The starting design was a nanobody that sat side-on against its target, the copper ABC transporter substrate-binding protein of Rouxiella aceris, using its framework as much as its loops. All the structures and outcomes here were predicted by computer, and none was measured.

The target sequence was: MRRLIQVALIACSLTTIFSVQAAEQAASSAAQQQLVQAQGVVKEIDYQNSKVSIAHQAIPAISWPAMTMRFTFASASQLSAIKVGDQVNFSFVQQGPLAVLKNIAVKN

The starting nanobody, numbered sequentially rather than by an antibody scheme, was: EVKLVESGGGLVQPGGSLRLSCAASGSIDNFKIMGWYRQTPGKQRDLVADISDDGTTDYGDSVKGRFTISRDNTKNTVYLQMNSLKPEDTAVYYCYGMTYDDSPYWGQGTQVTVSS

Here is the predicted structure of the unmutated complex.
């Protein structure tokens, strides 16, 4: 008799975890508009001003030439695996005057 | 058609000053960003400074404290005041602007030469 009650409690706990994951994914998806993919070389990381300088290759999708730009990062943890001189794949969104970094990873 | 025209380049001694101007053909409120990039032979264009339509500025590390960007909304013009010039500031300086639809525009460039 007590074994059936324990199974019901476990099912309730799984439902709570699923609801948290769904809300987190929805918020993450709503934050992204016009995501731009790019490649380049990290030239400088300015942690004080939350800027990373990337000498990026041309981005034909938005008619940008090859140039060194400063990208805004939200958290230093986004750059935890990144060093000056690394070749990277990255993505950003234009938020008004700021090019805001979304993802960055070392290009193998 | 949007056009950007630079002026104010030239030859200057180390420690000297220059003021660059860039006039836009459209209304300045069509540009969410205006700014300056510079290029030496064999290198990519590097950010010198930019200024947003709300007056927020950003500077390249090598020019912080020496260069000042400003814009005049009534003249559709962006300015770069360059003080304490060094030989490594020698480059072609390009005006750029980004419209609200994220379209970039570039000027033809003006030469700045810092030589003793």
């Amino acid at each position: 008799m007590r074994r059936l009650i324990q199974v019901a409690l476990i099912a309730c706990s799984l439902t709570t975890i699923f609801s948290v994951q769904a809300a987190e994914q929805a918020a993450s998806s709503a934050a992204q508009q016009q995501l731009v993919q790019a490649q380049g070389v990290v030239k400088e990381i300015d942690y004080q001003n939350s800027k990373v300088s990337i000498a990026h290759q041309a981005i034909p999708a938005i008619s940008w030439p090859a140039m060194t730009m400063r990208f805004t990062f939200a958290s230093a943890s986004q750059l935890s695996a990144i060093k000056v001189g690394d070749q990277v794949n990255f993505s950003f969104v234009q938020q008004g005057p700021l090019a805001v970094l979304k993802n960055i990873a070392v290009k193998n | 058609e949007v056009k950007l025209v630079e002026s104010g380049g030239g030859l200057v001694q180390p420690g000297g000053s220059l003021r660059l101007s860039c006039a836009a053909s459209g209304s300045i409120d069509n540009f969410k960003i205006m700014g300056w990039y510079r290029q030496t032979p064999g290198k990519q264009r590097d950010l010198v400074a930019d200024i947003s339509d709300d007056g927020t500025t950003d500077y390249g590390d090598s020019v912080k404290g020496r260069f000042t960007i400003s814009r005049d909304n009534t003249k559709n013009t962006v300015y770069l005041q360059m003080n304490s010039l060094k030989p490594e500031d020698t480059a072609v300086y390009y005006c750029y602007g980004m419209t609200y639809d994220d379209s970039p525009y570039w000027g033809q460039g003006t030469q700045v030469t810092v030589s003793s």

Binder Arg45 and Leu47 made backbone hydrogen bonds with a target strand at Thr68, while binder Tyr37, Gln44 and Trp106 gathered around target Met67. To one side, binder Asp58 and Asp61 formed salt bridges with target Arg70. To the other, CDR1 and CDR2 met the target's Gly96 and Pro97, and CDR3 met its Trp64 and Gln94.

Each candidate carried a few replacements in the binder and was compared with the template, the best design up to that point. Replacements were kept only when a candidate came out ahead.

The first candidate combined M98F and P104I in CDR3, where Met98 lay against target Trp64 and Gln94, and Pro104 also touched Trp64. It was predicted to bind more weakly, and could not be placed reliably on the target. A rigid ring and a branched side chain may have been hard to fit together beside the tryptophan.

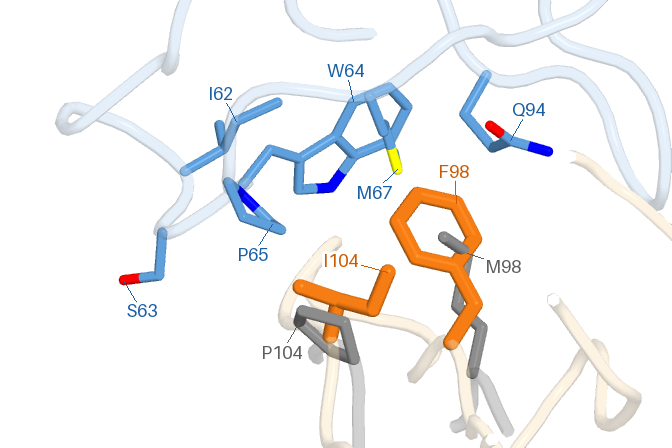
M98F and P104I near target Trp64, Met67 and Gln94, with old side chains gray, new ones orange and target residues blue. The close-ups each come from a single predicted structure, whose polar contacts are dashed; some don't hold up in repeat predictions, and the text doesn't count them.

In CDR2, S52G and D58Y changed the serine resting on target Pro97 and the aspartate paired with target Arg70. Predicted affinity fell. The binding position became uncertain, plausibly because tyrosine could not supply the negative charge and glycine left no side chain to meet the proline.

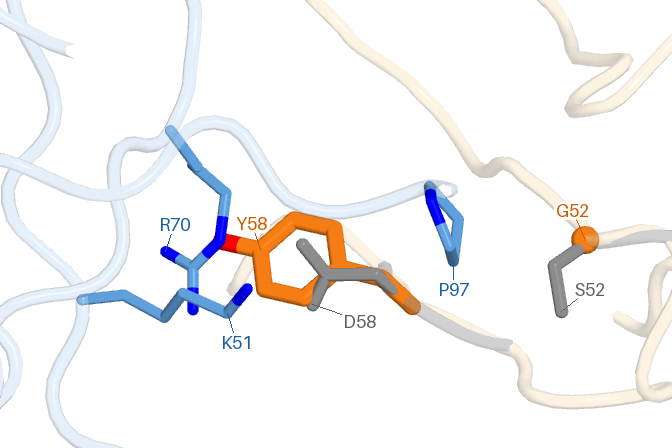
S52G and D58Y overlaid near target Lys51, Arg70 and Pro97.

Next came I33F, D58F and Y59N. Ile33 contacted target Pro97, Asp58 held target Arg70, and Tyr59 only grazed that arginine. This candidate came out behind in the prediction, with no dependable binding mode. Losing the salt bridge was a possible cause, though the other replacements could have contributed.

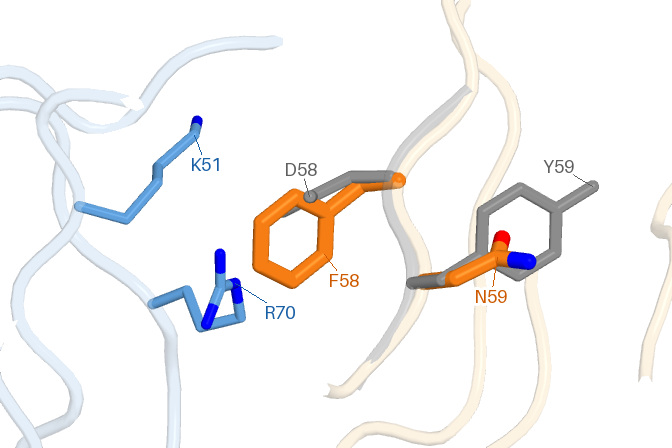
D58F and Y59N overlaid beside target Lys51 and Arg70.

S52E and D102I altered the residues touching target Pro97 and Gln94, respectively. The pair was expected to reduce affinity, and it yielded no trustworthy complex. A long, charged side chain may have suited the proline ring poorly, or a hydrocarbon the polar glutamine.

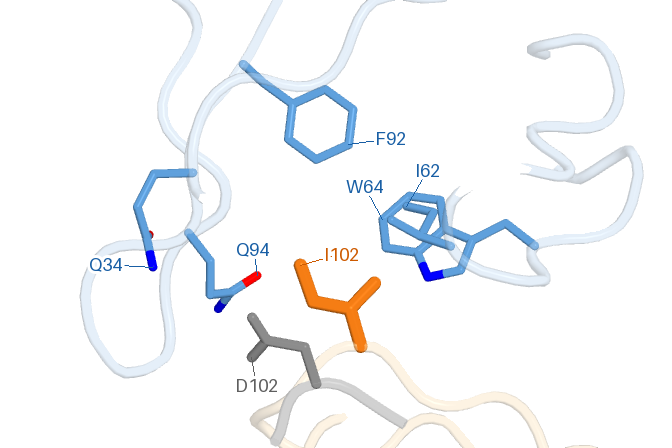
D102I near target Trp64, Phe92 and Gln94.

Another candidate joined D58N, D102N and P104G, at positions that met target Arg70, Gln94 and Trp64, in that order. Predicted affinity was essentially unchanged, so the template stayed. The nanobody, however, sat differently: Asn58 had no lasting contact, while Asn102 and Gly104 made backbone hydrogen bonds with target Thr68. The tie therefore said little about how these replacements suited the original arrangement.

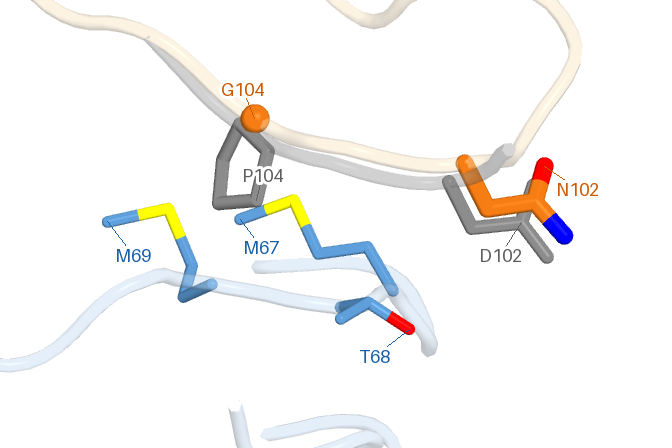
D102N and P104G by target Met67, Thr68 and Met69, with the two binders superimposed.

D53S changed a CDR2 residue with no consistent target contact, and its companion P104A changed the proline against target Trp64. Together they were predicted to impair binding. No convincing placement emerged, perhaps because alanine offered the tryptophan less surface and the loop less rigidity.

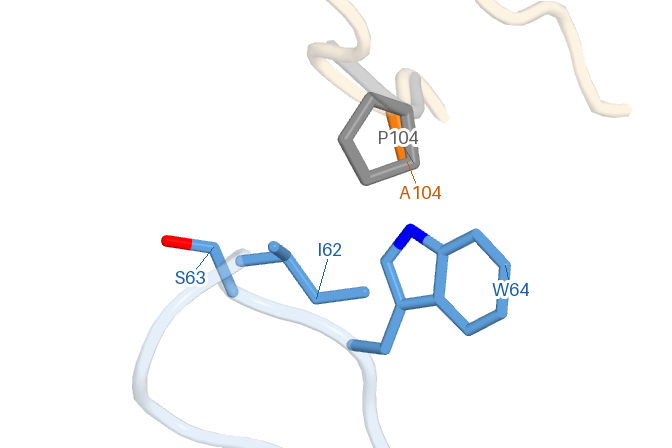
P104A overlaid near target Ile62, Ser63 and Trp64.

With D58E and Y59E, the salt-bridging aspartate and the tyrosine skimming target Arg70 both became glutamate. The result was predicted to bind more weakly, and its position on the target was unresolved. Extra negative charge was apparently not enough here. The longer reach at 58 or the loss of the ring at 59 may have mattered.

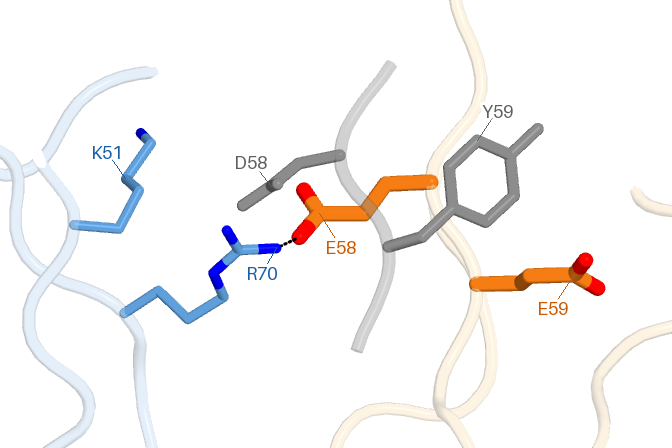
D58E and Y59E beside target Lys51 and Arg70.

I33L, Y59F and D102N were conservative replacements at residues that touched target Pro97, brushed target Arg70 and lay against target Gln94, respectively. Predicted affinity rose sharply, and this candidate became the template. Leu33, Phe59 and Asn102 kept the same partners, so the contacts did not explain the size of the gain. Leucine may have fitted the proline better, or a neutral amide may have suited the glutamine, but no replacement could be credited alone.

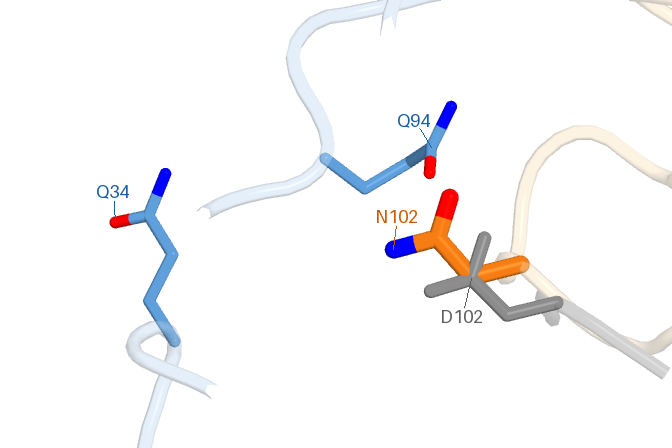
D102N near target Gln34 and Gln94.

On this template, D29S changed a CDR1 residue without a regular partner, and D58N changed the aspartate that both leaned on target Arg70 and formed a salt bridge with it. The candidate came out far behind in the prediction and lacked a reliable placement. Asparagine has nearly the shape of aspartate, so the missing charge was the likeliest cause, although D29S could not be excluded.

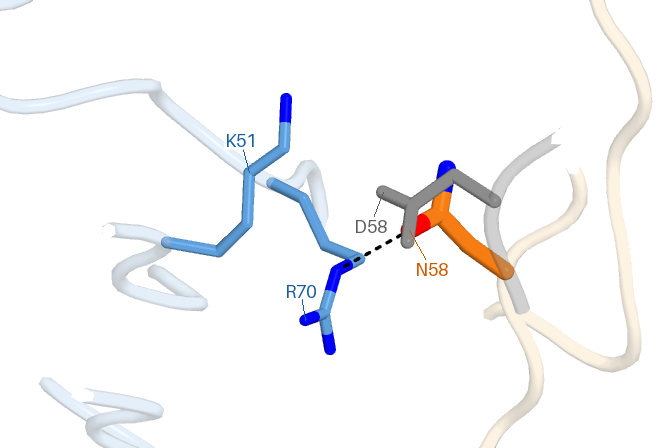
D58N beside target Lys51 and Arg70.

K32H was then paired with F59Y. Lys32 lay against target Gly96 and hydrogen-bonded to its backbone, while Phe59 had only a glancing contact with target Arg70. The pair was expected to reduce affinity. Yet His32 kept the Gly96 interactions and also reached target Pro97, Tyr59 still grazed the arginine, and binder Gln44 gained a hydrogen bond to the backbone of target His56. These contacts gave no explanation for the decline.

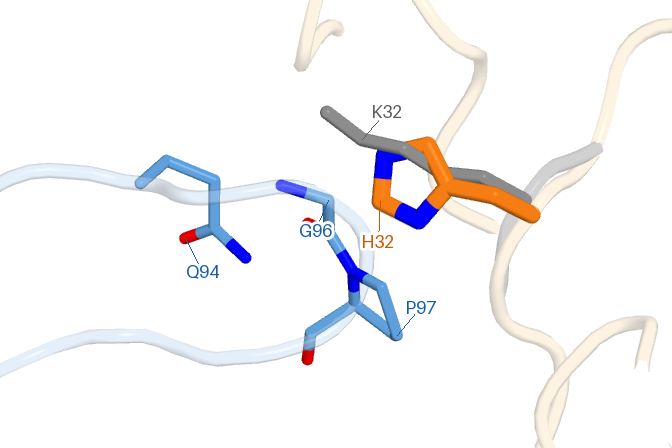
K32H near target Gln94, Gly96 and Pro97.

L33T, D58N and F59Y together altered the leucine on target Pro97 and the neighboring pair at target Arg70. Predicted affinity fell. The nanobody adopted a different position, in which none of the new residues held a contact. Giving up both a hydrophobic contact and a salt bridge may have made the original arrangement less favorable.

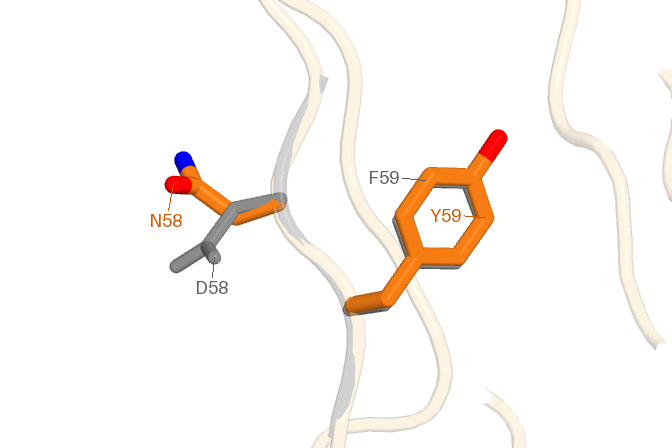
D58N and F59Y with the two binders superimposed and no target residue close enough to draw.

The next pair was K32Y, at the lysine bonded to target Gly96, and M98L, at the methionine spanning target Trp64 and Gln94. It was predicted to impair binding severely, leaving no credible complex. Tyrosine may have been too bulky beside the target loop, though this candidate could not separate the two replacements.

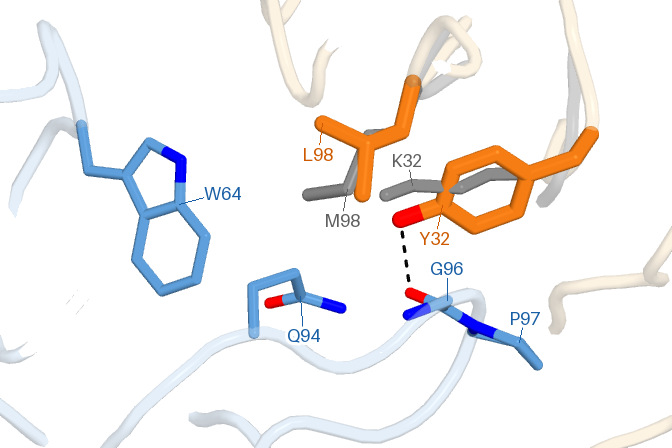
K32Y and M98L near target Trp64, Gln94, Gly96 and Pro97.

M98L appeared again with Y96F, which removed the hydroxyl from a binder tyrosine at the very edge of target Trp64. This candidate was predicted to bind more tightly and became the template. Leu98 kept Gln94 but lost Trp64, Phe96 had no persistent contact, and binder Gln44 gained the hydrogen bond to the target His56 backbone. That bond had also appeared in a losing candidate, so the reason for the gain stayed unclear. Since leucine was tolerated here, K32Y became the stronger suspect in the preceding result.

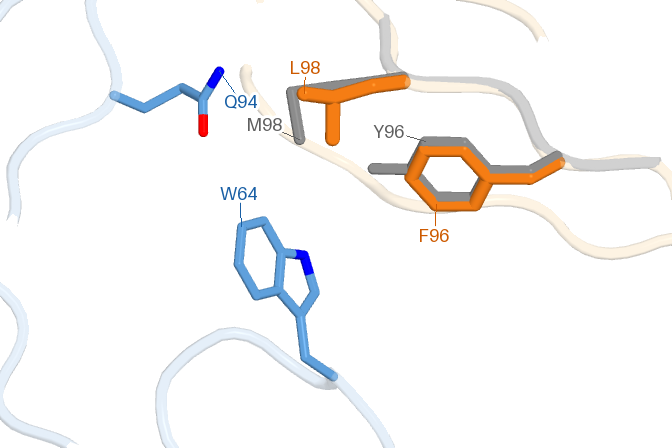
Y96F and M98L near target Trp64 and Gln94.

L33T, F59Y and N102D then changed the residues at target Pro97, Arg70 and Gln94, restoring the starting side chains at 59 and 102. Predicted affinity dropped steeply, and the binding mode was left in doubt. This supported the value of the earlier Leu33, Phe59 and Asn102 set, without showing which member mattered most.

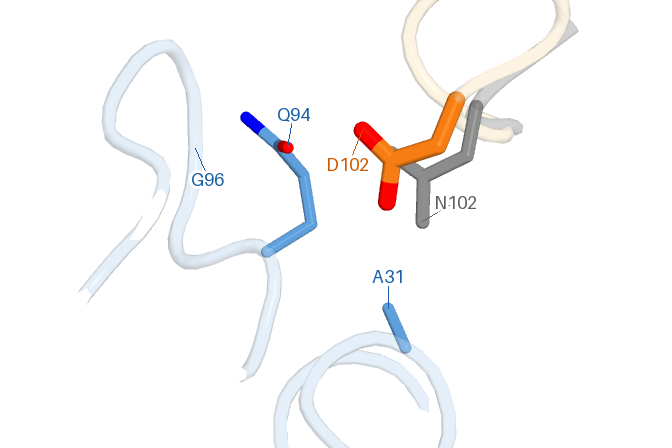
N102D overlaid near target Ala31, Gln94 and Gly96.

D58F and F59L put hydrophobic side chains in place of the aspartate paired with target Arg70 and the phenylalanine at its fringe. The candidate was predicted to bind much more weakly and found no secure position. A ring can stack against arginine, but here it seemed a poor substitute for a carboxylate.

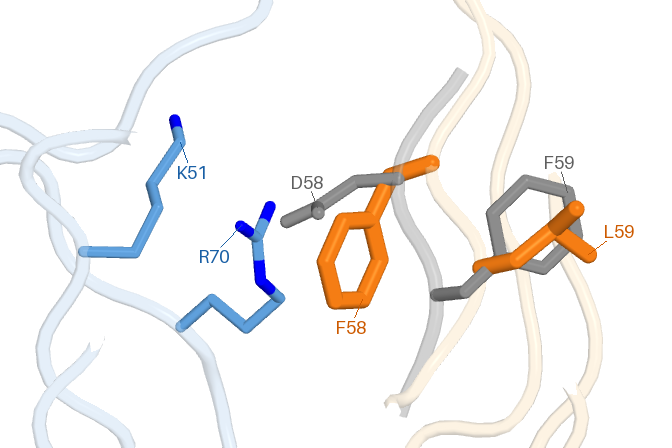
D58F and F59L beside target Lys51 and Arg70.

D58N and F59K changed those same residues at target Arg70, while N102I changed the asparagine against target Gln94. The combination was expected to reduce affinity greatly, and no reliable complex formed in the model. Removing a negative charge and adding a positive one near the arginine was probably unfavorable, and isoleucine may have added to the cost.

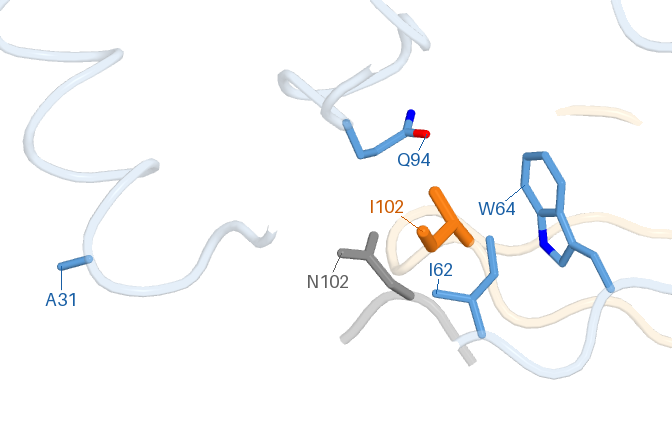
N102I near target Ile62, Trp64 and Gln94.

In CDR3, L98Y and N102F replaced two residues that both rested against target Gln94. This candidate finished well behind in the prediction, with its placement uncertain. Two aromatic rings may have crowded a site that had accommodated slimmer side chains.

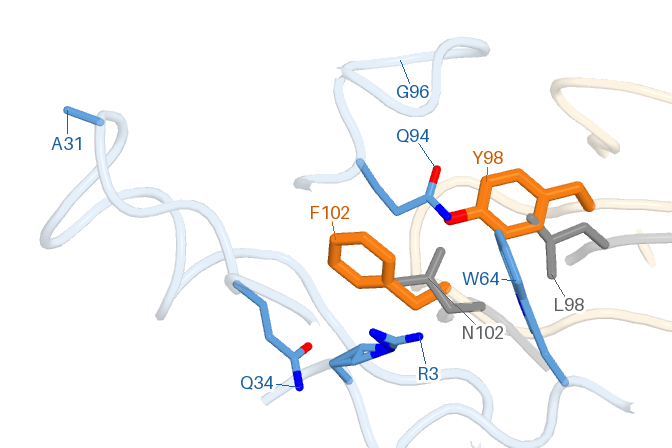
L98Y and N102F near target Trp64, Gln94 and Gly96.

D58V was combined with P104L, changing the partner of target Arg70 and the proline that by then touched target Ser63 as well as Trp64. Predicted affinity fell a long way, and the nanobody could not be positioned with any certainty. Valine could not form the salt bridge, which offered one explanation, while the effect of leucine remained open.

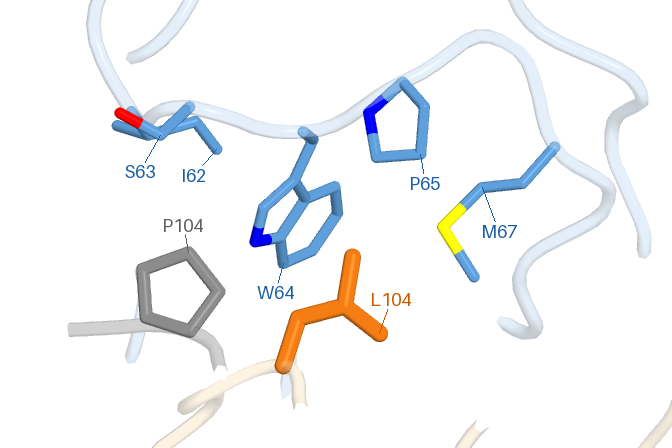
P104L near target Ser63, Trp64 and Met67.

P104L was also tried with L98M, altering the proline at target Ser63 and Trp64 and the leucine at target Gln94. The pair was expected to enhance affinity, and both replacements were kept. Met98 reached Trp64 again while retaining Gln94, and Leu104 lay against Trp64 but no longer Ser63. Two pliable hydrophobic side chains may have covered the tryptophan better together. The result also pointed to D58V as the likelier problem in the previous candidate.

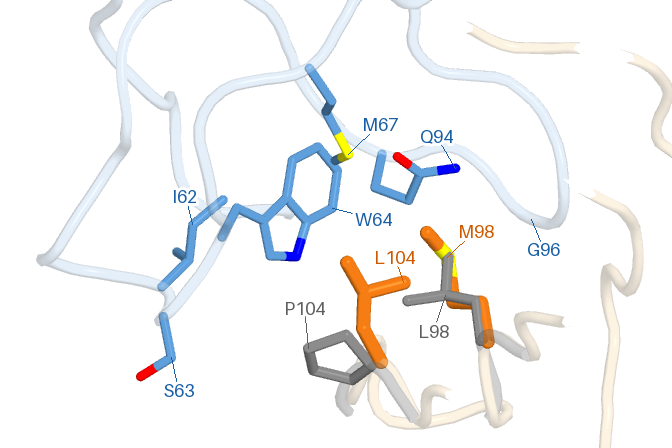
L98M and P104L near target Ser63, Trp64 and Gln94.

That candidate was the best overall. It carried I33L, Y59F, Y96F, D102N and P104L, with methionine back at 98, and was predicted to bind far more tightly than the start, through a confidently modelled interface.

Its sequence was: EVKLVESGGGLVQPGGSLRLSCAASGSIDNFKLMGWYRQTPGKQRDLVADISDDGTTDFGDSVKGRFTISRDNTKNTVYLQMNSLKPEDTAVYYCFGMTYDNSLYWGQGTQVTVSS

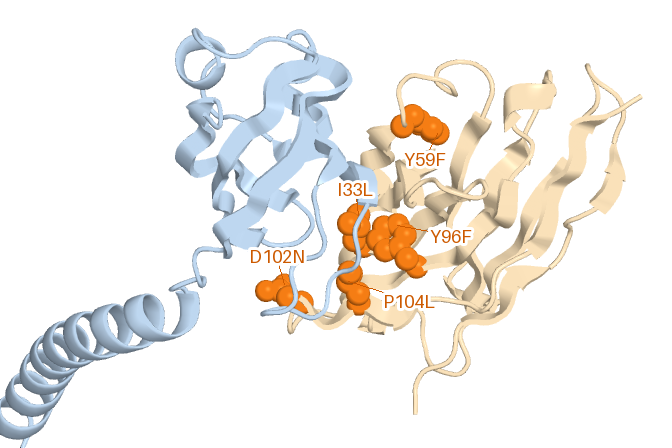
The whole final complex, with the target pale blue, the binder pale orange and side chains that differ from the start as orange spheres.

For this target, the predictions favored a binder that paired its backbone with target Thr68 through Arg45 and Leu47, and surrounded target Met67 with Tyr37, Gln44 and Trp106. Those framework positions were never varied. Target Arg70 appeared to want a short acidic partner, binder Asp58, and no candidate that replaced it came out ahead. Next door, binder Phe59 ended up hydrogen-bonding to that arginine through its backbone.

Target Trp64 was best served by flexible hydrophobic side chains, binder Met98 and Leu104, and target Gln94 by that methionine and the neutral, polar Asn102. At the target's Gly96 and Pro97, the favored binder residues were Lys32 for a hydrogen bond, an aliphatic Leu33 and a small Ser52. Because replacements always came in groups, these preferences were inferences. With that caution, the predictions argued against removing the charge at binder position 58, putting charged side chains at 52 or 59, placing threonine at 33, and introducing aromatic rings at 32, 33, 98 or 102.